# Reshaping an antibody interface on a HeH/LEM domain protein

The binder covered a mostly helical surface near the C-terminus of a HeH/LEM domain-containing protein from an unclassified Anaerococcus. Leucine, proline and alanine formed a nonpolar patch there, bordered by acidic side chains and the end of the chain. All structures here were modeled, so read every effect on binding as a prediction rather than a measurement.

Target sequence: MLVKTNRKFYDVLEDAYRNVGDEFEVTKERYIDLNNKVSGFVSAVEAKEVEANDPLDNLTVNELKDLLDADGIEYDSKAKKEDLKALLNK

Starting antibody Fv: VH: QVQLQQSGAELVKPGASVKLSCTPSGFDYTSSYIQWVKQRPEQGLEWIGRIYPKIGFDKYDPKFQGKATITADTSSNTAYLQLSSLTSEDTAVYYCASMSIRKYSKGKVSYWGQGTTVTVSS VL: DIEMTQSPSSLGVSVGEKVTMSCKSSQNKKKKKKKKKKVAWYQQKPGQSPKLLIYWAHTRASGVPDRFTGTGSGTDFTLTISSVKAEDLAVYYCQQRYLYFYTFGAGTKLELK

Predicted starting complex, target first:
Amino acid sequence: MLVKTNRKFYDVLEDAYRNVGDEFEVTKERYIDLNNKVSGFVSAVEAKEVEANDPLDNLTVNELKDLLDADGIEYDSKAKKEDLKALLNK
Amino acid sequence: QVQLQQSGAELVKPGASVKLSCTPSGFDYTSSYIQWVKQRPEQGLEWIGRIYPKIGFDKYDPKFQGKATITADTSSNTAYLQLSSLTSEDTAVYYCASMSIRKYSKGKVSYWGQGTTVTVSS
Amino acid sequence: DIEMTQSPSSLGVSVGEKVTMSCKSSQNKKKKKKKKKKVAWYQQKPGQSPKLLIYWAHTRASGVPDRFTGTGSGTDFTLTISSVKAEDLAVYYCQQRYLYFYTFGAGTKLELK
Repeated sequence: MLVKTNRKFYDVLEDAYRNVGDEFEVTKERYIDLNNKVSGFVSAVEAKEVEANDPLDNLTVNELKDLLDADGIEYDSKAKKEDLKALLNK
Repeated sequence: QVQLQQSGAELVKPGASVKLSCTPSGFDYTSSYIQWVKQRPEQGLEWIGRIYPKIGFDKYDPKFQGKATITADTSSNTAYLQLSSLTSEDTAVYYCASMSIRKYSKGKVSYWGQGTTVTVSS
Repeated sequence: DIEMTQSPSSLGVSVGEKVTMSCKSSQNKKKKKKKKKKVAWYQQKPGQSPKLLIYWAHTRASGVPDRFTGTGSGTDFTLTISSVKAEDLAVYYCQQRYLYFYTFGAGTKLELK
């Protein structure tokens, strides 16, 4: 679940500093645990209904390249996943 | 034996919807696009759209957006074409066809179903 | 919308003749970055489903006789049958991809004389 911190803290589990307003993912169990330790420590971000995710997120870079090749779309061999997805969604 | 088996002929009224099915056998469904093609009587082929069934990734010709919906159910190994708000212009034979995503060493493979006739009559 | 123009619309031939038919797409300036030729040719015999003959402009599909040859570049593509057989009576369709969807030509009907 996505949460927003209401306090600056060091996130030992993810080895990261969190500033007020930072959003990060936690398990439901961790959300409960954080707020049990300090009341109001993190707030649940009301998730927008997750509409069908971009189905291309479920593919590897190589699978995306296979689809681009099948569609005859040129791409940079060093392209990142997001660039490959953008070409297929265009 | 490789084939695409399509559902039977449909006689429907204007304004209704219809859902056609396409079931591959004898090949890897997950390695292909499944396309849908319309052919009106005595006319040429019109590409409607295609889906990559593994992830439900669909694309349409703009002329068919809002008219056609392509889906796939990998558990039943079946692709579907739904046509909405039917008119006499939708009277046609509808084909499904596979197109392999990966190159095979012996060339690209594409299989076609037998077609499903949809007749829209008042 | 992209247009695919096939010519001629019909063609009468004798067995053994060489046949050439053409497929031309409308030009699009943005397509200069896409060099791969994504033209396919299909054969549809009377009362039958279409069958893939040629993909990527010039590569024969599995099981297609070598008398069928695809050529072309840019927006102009050609299907050639080097020596027509009676079994080649059909309508031939080209298909070209544009803006991530596929467009068929109107077809060329091959008839024996």

Numbering runs sequentially along each chain. Antibody residues are labeled heavy or light, and all others belong to the target. Each trial edited the parent sequence, the best design up to that point, and was compared with it.

## Trial 1

Heavy Ile101→Asn + light Lys34→Arg was predicted to diminish binding, and the parent sequence stayed. Heavy Ile101, in CDR-H3, had rested against Asp66, Leu67 and Ala70, while light Lys34 only grazed Glu74. The variant could not be placed reliably on the target. A polar amide may suit that largely nonpolar spot poorly, although the edits were not separated.

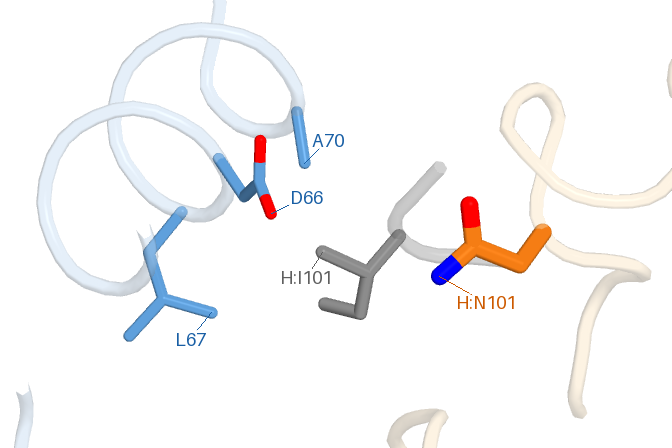
Heavy Ile101→Asn laid onto the earlier pose, with the old side chain gray, the new one orange, and target Asp66, Leu67 and Ala70 blue. Throughout, dashed lines are the polar contacts of just the one model drawn; the discussion ignores those that don't recur across predictions.

## Trial 2

With heavy Ile55→Val + light Leu99→Gly, the antibody was expected to be a stronger binder, and it became the parent sequence. In CDR-H2, the shorter valine kept isoleucine's contacts with Pro55 and Leu59 but let go of Leu56. Light Leu99 had made no lasting contact, and glycine just brushed Asp71 and Ile73. Heavy Lys59 also settled against Asn89. Less bulk may have eased the fit, but these small changes do not clearly explain the gain.

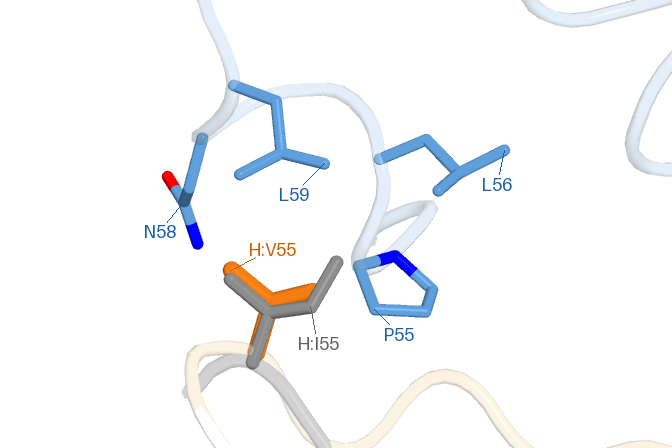
Heavy Ile55→Val beside target Pro55, Leu56, Asn58 and Leu59.

## Trial 3

Heavy Lys59→Ser + light Lys38→Gln gave what was expected to be a weaker binder, so neither edit was kept. Heavy Lys59 had hydrogen-bonded to the backbone of Asn89 and Lys90, and the short serine held no contact. Light Lys38 had lain against Gly72; glutamine did too, and added a hydrogen bond to the Asp71 backbone. That addition apparently could not make up for releasing the target's C-terminus.

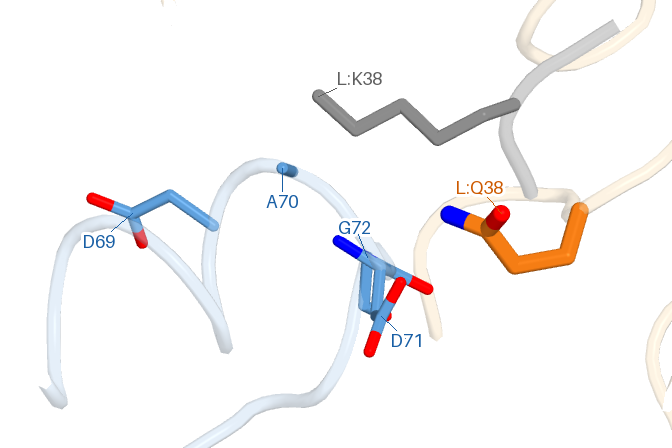
Light Lys38→Gln near target Asp69, Ala70, Asp71 and Gly72.

## Trial 4

Heavy Lys106→Ile + light Tyr102→Phe was predicted to boost binding, and both edits were carried forward. Heavy Lys106 had no stable partner, whereas isoleucine nestled against Asp69 and Ala70, and heavy Tyr33 also reached Ala70. Removing the light Tyr102 hydroxyl cost a hydrogen bond to Asp71, and some packing elsewhere lapsed. Covering the small, nonpolar Ala70 plausibly outweighed those losses.

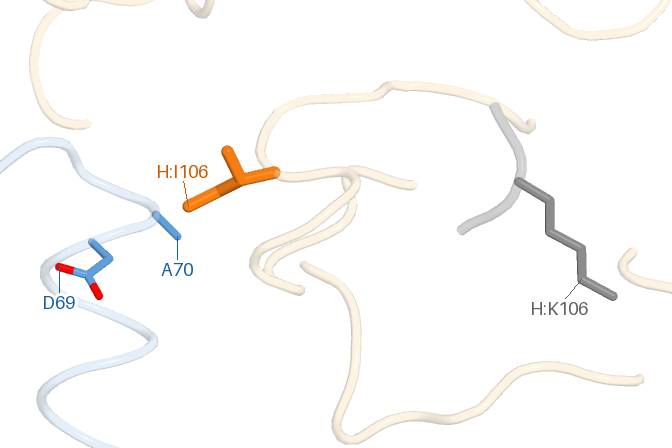
Heavy Lys106→Ile by target Asp69 and Ala70, with the old binder laid onto the new pose.

## Trial 5

Heavy Ser105→Pro + heavy Lys108→Ala + light Tyr98→Arg left predicted binding about the same, and the parent sequence was retained. None of these CDR3 positions engaged the target consistently, before or after. Elsewhere, heavy Phe57 gained packing against Pro55 while heavy Lys59 lost some backbone hydrogen bonding, among shifts that seem to have balanced out.

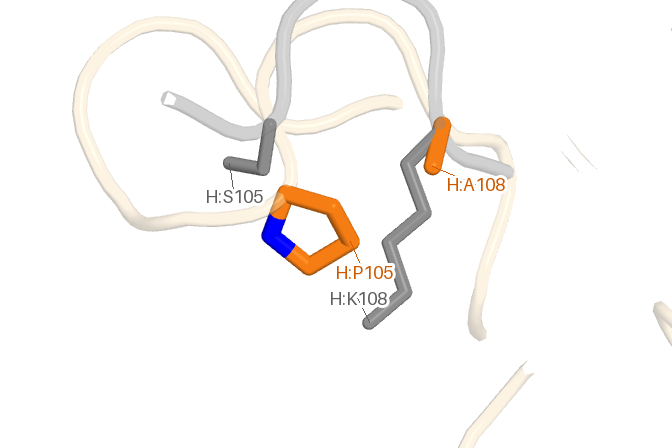
Heavy Ser105→Pro + heavy Lys108→Ala, with the old binder laid onto the new pose and no target residue close enough to draw.

## Trial 6

Heavy Met99→Glu + light Lys38→Phe + light Arg97→Lys was expected to yield a stronger binder, and this became the parent sequence. Light Lys97 preserved arginine's hydrogen bond to the Ala70 backbone while adding packing and a salt bridge with Asp71. Light Lys38 had by now lost contact, and phenylalanine brought its ring against Ala70.

Heavy Met99 had only skimmed Ala70, and glutamate put a negative charge near Asp71, normally a repulsive arrangement. The light-chain contacts offer the likelier explanation for the gain, but no edit was tested alone.

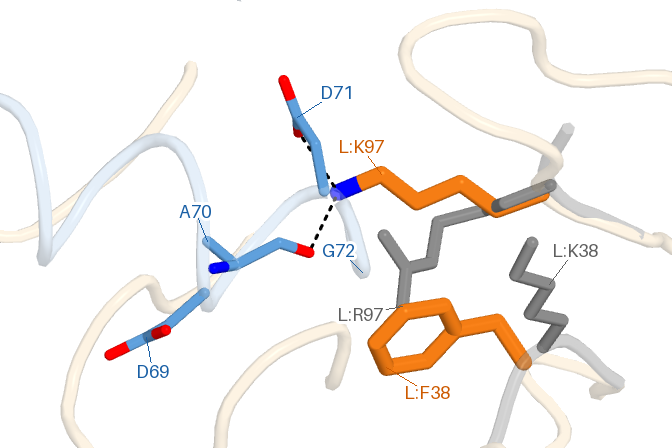
Light Arg97→Lys + light Lys38→Phe by target Asp69, Ala70, Asp71 and Gly72, with the old binder laid onto the new pose.

## Trial 7

Heavy Tyr104→Glu + light Lys30→Thr made no appreciable difference to predicted binding and was not adopted. Neither the old nor the new side chains held on to the target, which probably explains why the changes in charge mattered so little.

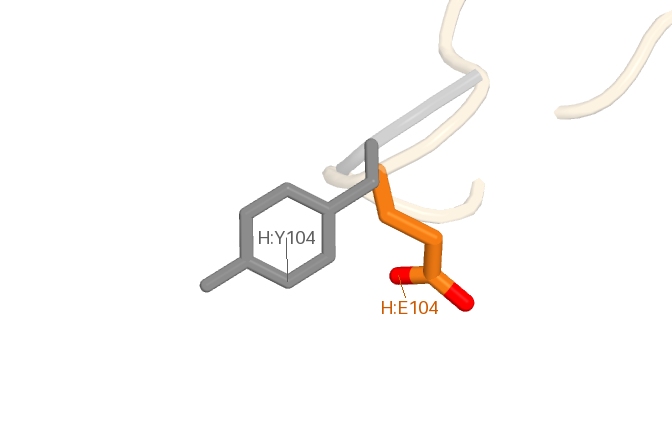
Heavy Tyr104→Glu, with no target residue near enough to show.

## Trial 8

Heavy Lys59→Val + heavy Ile101→Tyr was predicted to diminish binding sharply and was discarded. In the parent sequence, heavy Lys59 hydrogen-bonded to the backbone of Leu88, Asn89 and Lys90, and heavy Ile101 covered Leu67 and Ala70. No dependable bound structure emerged for the variant. Valine's side chain cannot donate hydrogen bonds, and tyrosine may be too bulky for the isoleucine's place; either could have contributed.

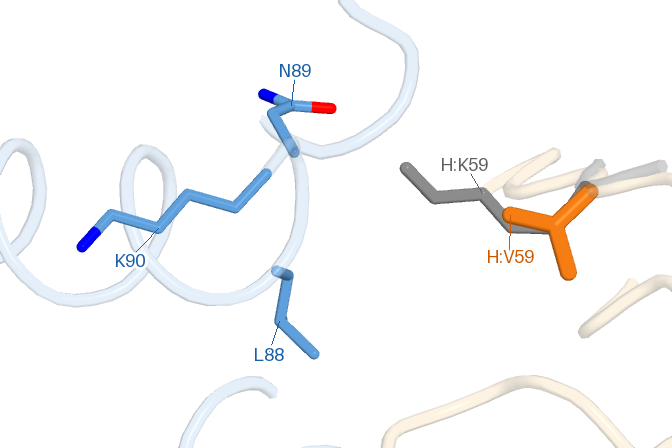
Heavy Lys59→Val laid onto the earlier pose, near target Leu88, Asn89 and Lys90.

## Trial 9

After heavy Phe57→Ile + heavy Lys59→Glu, the antibody was expected to be a much weaker binder, and the parent sequence stood. Its position on the target became uncertain. The heavy Phe57 ring had spanned Pro55, Leu56 and Leu88, a spread that isoleucine might not cover. Glutamate would also face the backbone oxygens at the target's end with a negative charge, where lysine had supplied a complementary positive one.

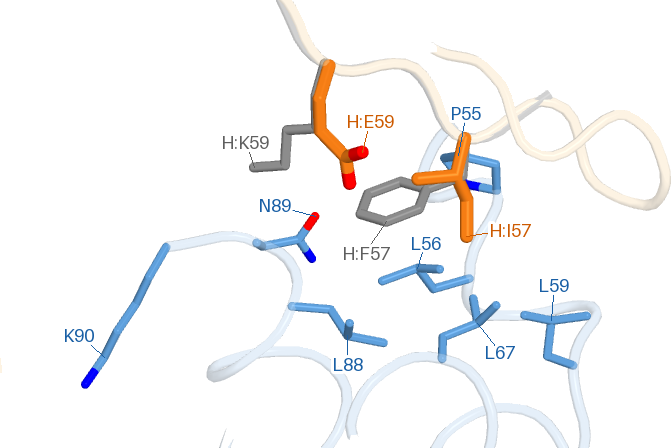
Heavy Phe57→Ile + heavy Lys59→Glu laid onto the earlier pose, with target residues including Pro55, Leu56, Leu88 and Lys90.

## Trial 10

Heavy Ser32→Tyr + heavy Ile34→Met + heavy Ser105→Pro was expected to bind about as well as the parent sequence, which remained in place. The edited positions had no persistent target contact in either design. Heavy Ile101 reached Asp66 and heavy Ile106 reached Asp69, without evident benefit.

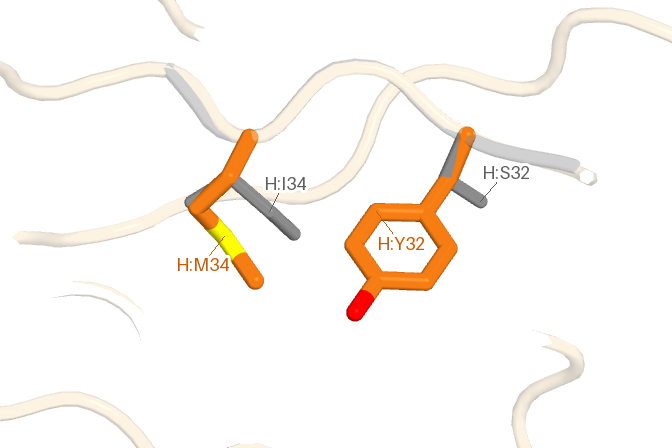
Heavy Ser32→Tyr + heavy Ile34→Met, with the old binder laid onto the new pose and no target residue in drawing range.

## Trial 11

Heavy Lys54→Arg + heavy Phe57→Met was predicted to diminish binding and was set aside. Arginine maintained lysine's salt bridge with Glu63 and added packing against Leu59. Methionine, however, touched only Leu56, giving up the ring's contacts with Pro55 and Leu88. Heavy Lys59 also lost its hydrogen bond to Asn89, and heavy Ile101 left Leu67. Together with trial 9, this suggests that a broad aromatic face suits heavy position 57 better than hydrophobicity alone.

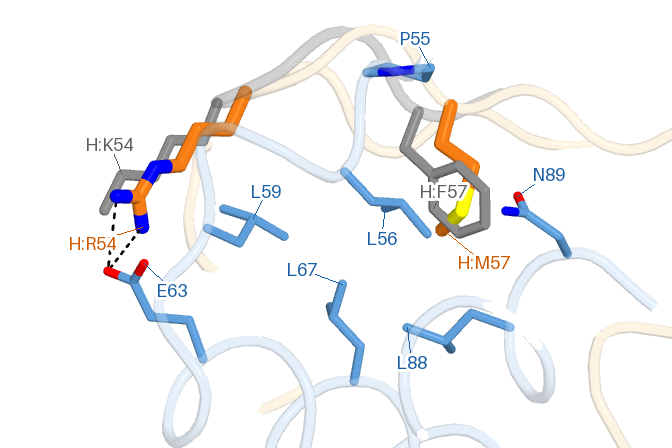
Heavy Phe57→Met + heavy Lys54→Arg among target residues including Pro55, Leu56, Leu59, Glu63 and Leu88.

## Trial 12

Heavy Arg50→Trp + heavy Tyr52→Phe + light Tyr100→Trp was expected to make a far weaker binder and went no further. Heavy Arg50 had formed a salt bridge with Asp71, heavy Tyr52 had lain over Leu59 and Leu67, and light Tyr100 had only glancing contact with Asp71 and Lys90. Modeling gave no trustworthy arrangement for the variant. Trading Asp71's positive partner for a bulky neutral ring is a plausible cause, though the other edits cannot be excluded.

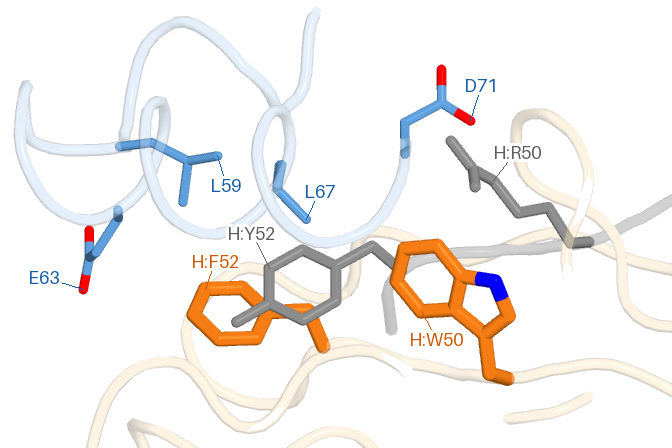
Heavy Tyr52→Phe + heavy Arg50→Trp near target Leu59, Glu63, Leu67 and Asp71.

## Trial 13

With heavy Arg102→Thr + light Lys30→Thr + light Lys32→Asn, predicted binding was essentially unchanged, as was the choice of parent sequence. None of the original side chains had a regular target partner, and neither threonine found one. Light Asn32 hydrogen-bonded to Glu74, but a bond at the rim may add little because water can satisfy the same groups.

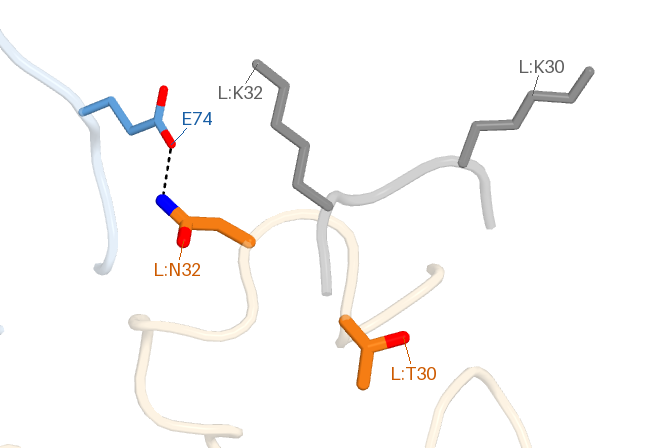
Light Lys32→Asn + light Lys30→Thr with target Glu74, the old binder laid onto the new pose.

## Trial 14

Heavy Tyr33→Ile + heavy Tyr52→Asn was predicted to diminish binding greatly, and the tyrosines were kept. Heavy Tyr33, in CDR-H1, had packed against Leu67 and Asp71 and hydrogen-bonded to the latter, while heavy Tyr52 covered Leu59 and Leu67. The variant's binding mode could not be established. Losing both rings probably left the leucines poorly covered, and isoleucine has no hydroxyl to offer Asp71.

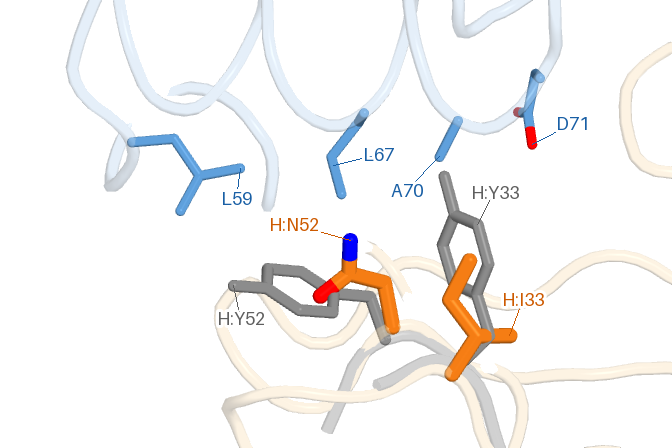
Heavy Tyr33→Ile + heavy Tyr52→Asn laid onto the earlier pose, by target Leu59, Leu67, Ala70 and Asp71.

## Trial 15

Heavy Val55→Trp + light Tyr100→Pro produced what was expected to be a much weaker binder, and it was dropped. Valine had sat against Pro55, Asn58 and Leu59; tryptophan instead met Leu59, Glu63 and Leu67. Light Pro100, like the tyrosine, made only faint contact. The whole antibody shifted, breaking the salt bridge between heavy Lys54 and Glu63 and pulling heavy Tyr33 off Leu67 and heavy Tyr52 off Leu59. The large indole may have displaced its neighbors, though proline could also have reshaped CDR-L3.

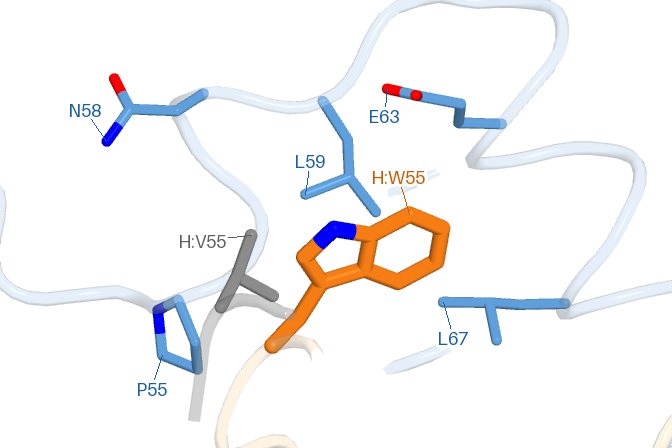
Heavy Val55→Trp with target Pro55, Asn58, Leu59, Glu63 and Leu67.

## Trial 16

Light Lys35→His + light Gly99→Asn was predicted to have little effect on binding, so the parent sequence held. Histidine traded lysine's slight contact with Glu74 for one with Gly72. Asparagine leaned against Ile73, where glycine had merely brushed Asp71. Heavy Glu99 no longer sat close to Asp71, but heavy Lys59 lost its hydrogen bond to Asn89, so the effects may have canceled.

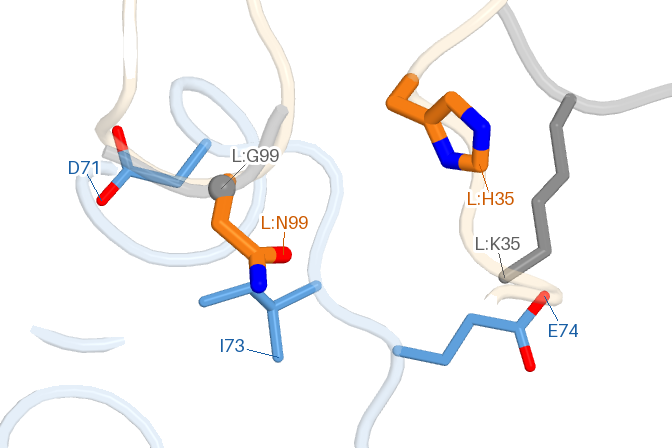
Light Gly99→Asn + light Lys35→His near target Asp71, Ile73 and Glu74.

## What the target wants from a binder

The best design came from trial 6. It had a confidently modeled interface and was expected to be a far stronger binder than the starting antibody. It carried heavy Ile55→Val + Met99→Glu + Lys106→Ile and light Lys38→Phe + Arg97→Lys + Leu99→Gly + Tyr102→Phe.

Final antibody Fv: VH: QVQLQQSGAELVKPGASVKLSCTPSGFDYTSSYIQWVKQRPEQGLEWIGRIYPKVGFDKYDPKFQGKATITADTSSNTAYLQLSSLTSEDTAVYYCASESIRKYSIGKVSYWGQGTTVTVSS VL: DIEMTQSPSSLGVSVGEKVTMSCKSSQNKKKKKKKKKFVAWYQQKPGQSPKLLIYWAHTRASGVPDRFTGTGSGTDFTLTISSVKAEDLAVYYCQQKYGYFFTFGAGTKLELK

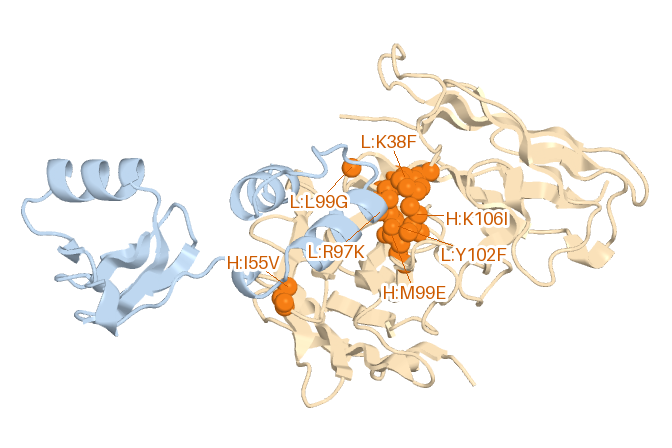
The final complex, with the target pale blue, the binder pale orange, and side chains that differ from the start as orange spheres.

Because edits always came in groups, preferences at single positions remain inferences. The predictions favored aromatic cover for the leucine patch: heavy Tyr33 and Tyr52 over Leu67 and Leu59, and heavy Phe57 across Pro55, Leu56 and Leu88. They favored a compact nonpolar residue at heavy position 55, and hydrophobic packing around Ala70 from heavy Ile101, heavy Ile106 and light Phe38.

Positive charge was favored where it had a definite partner: heavy Arg50 and light Lys97 at Asp71, heavy Lys54 at Glu63, and heavy Lys59 at the backbone of Leu88 through Lys90. Heavy Glu99 was tolerated near Asp71 but never shown to help.

The predictions argued against replacing heavy Lys59 or Arg50, removing the heavy-chain rings at 33, 52 and 57, putting a polar or bulky residue at heavy 101, or crowding heavy 55. Edits at the rim or away from the target left predicted binding about where it was.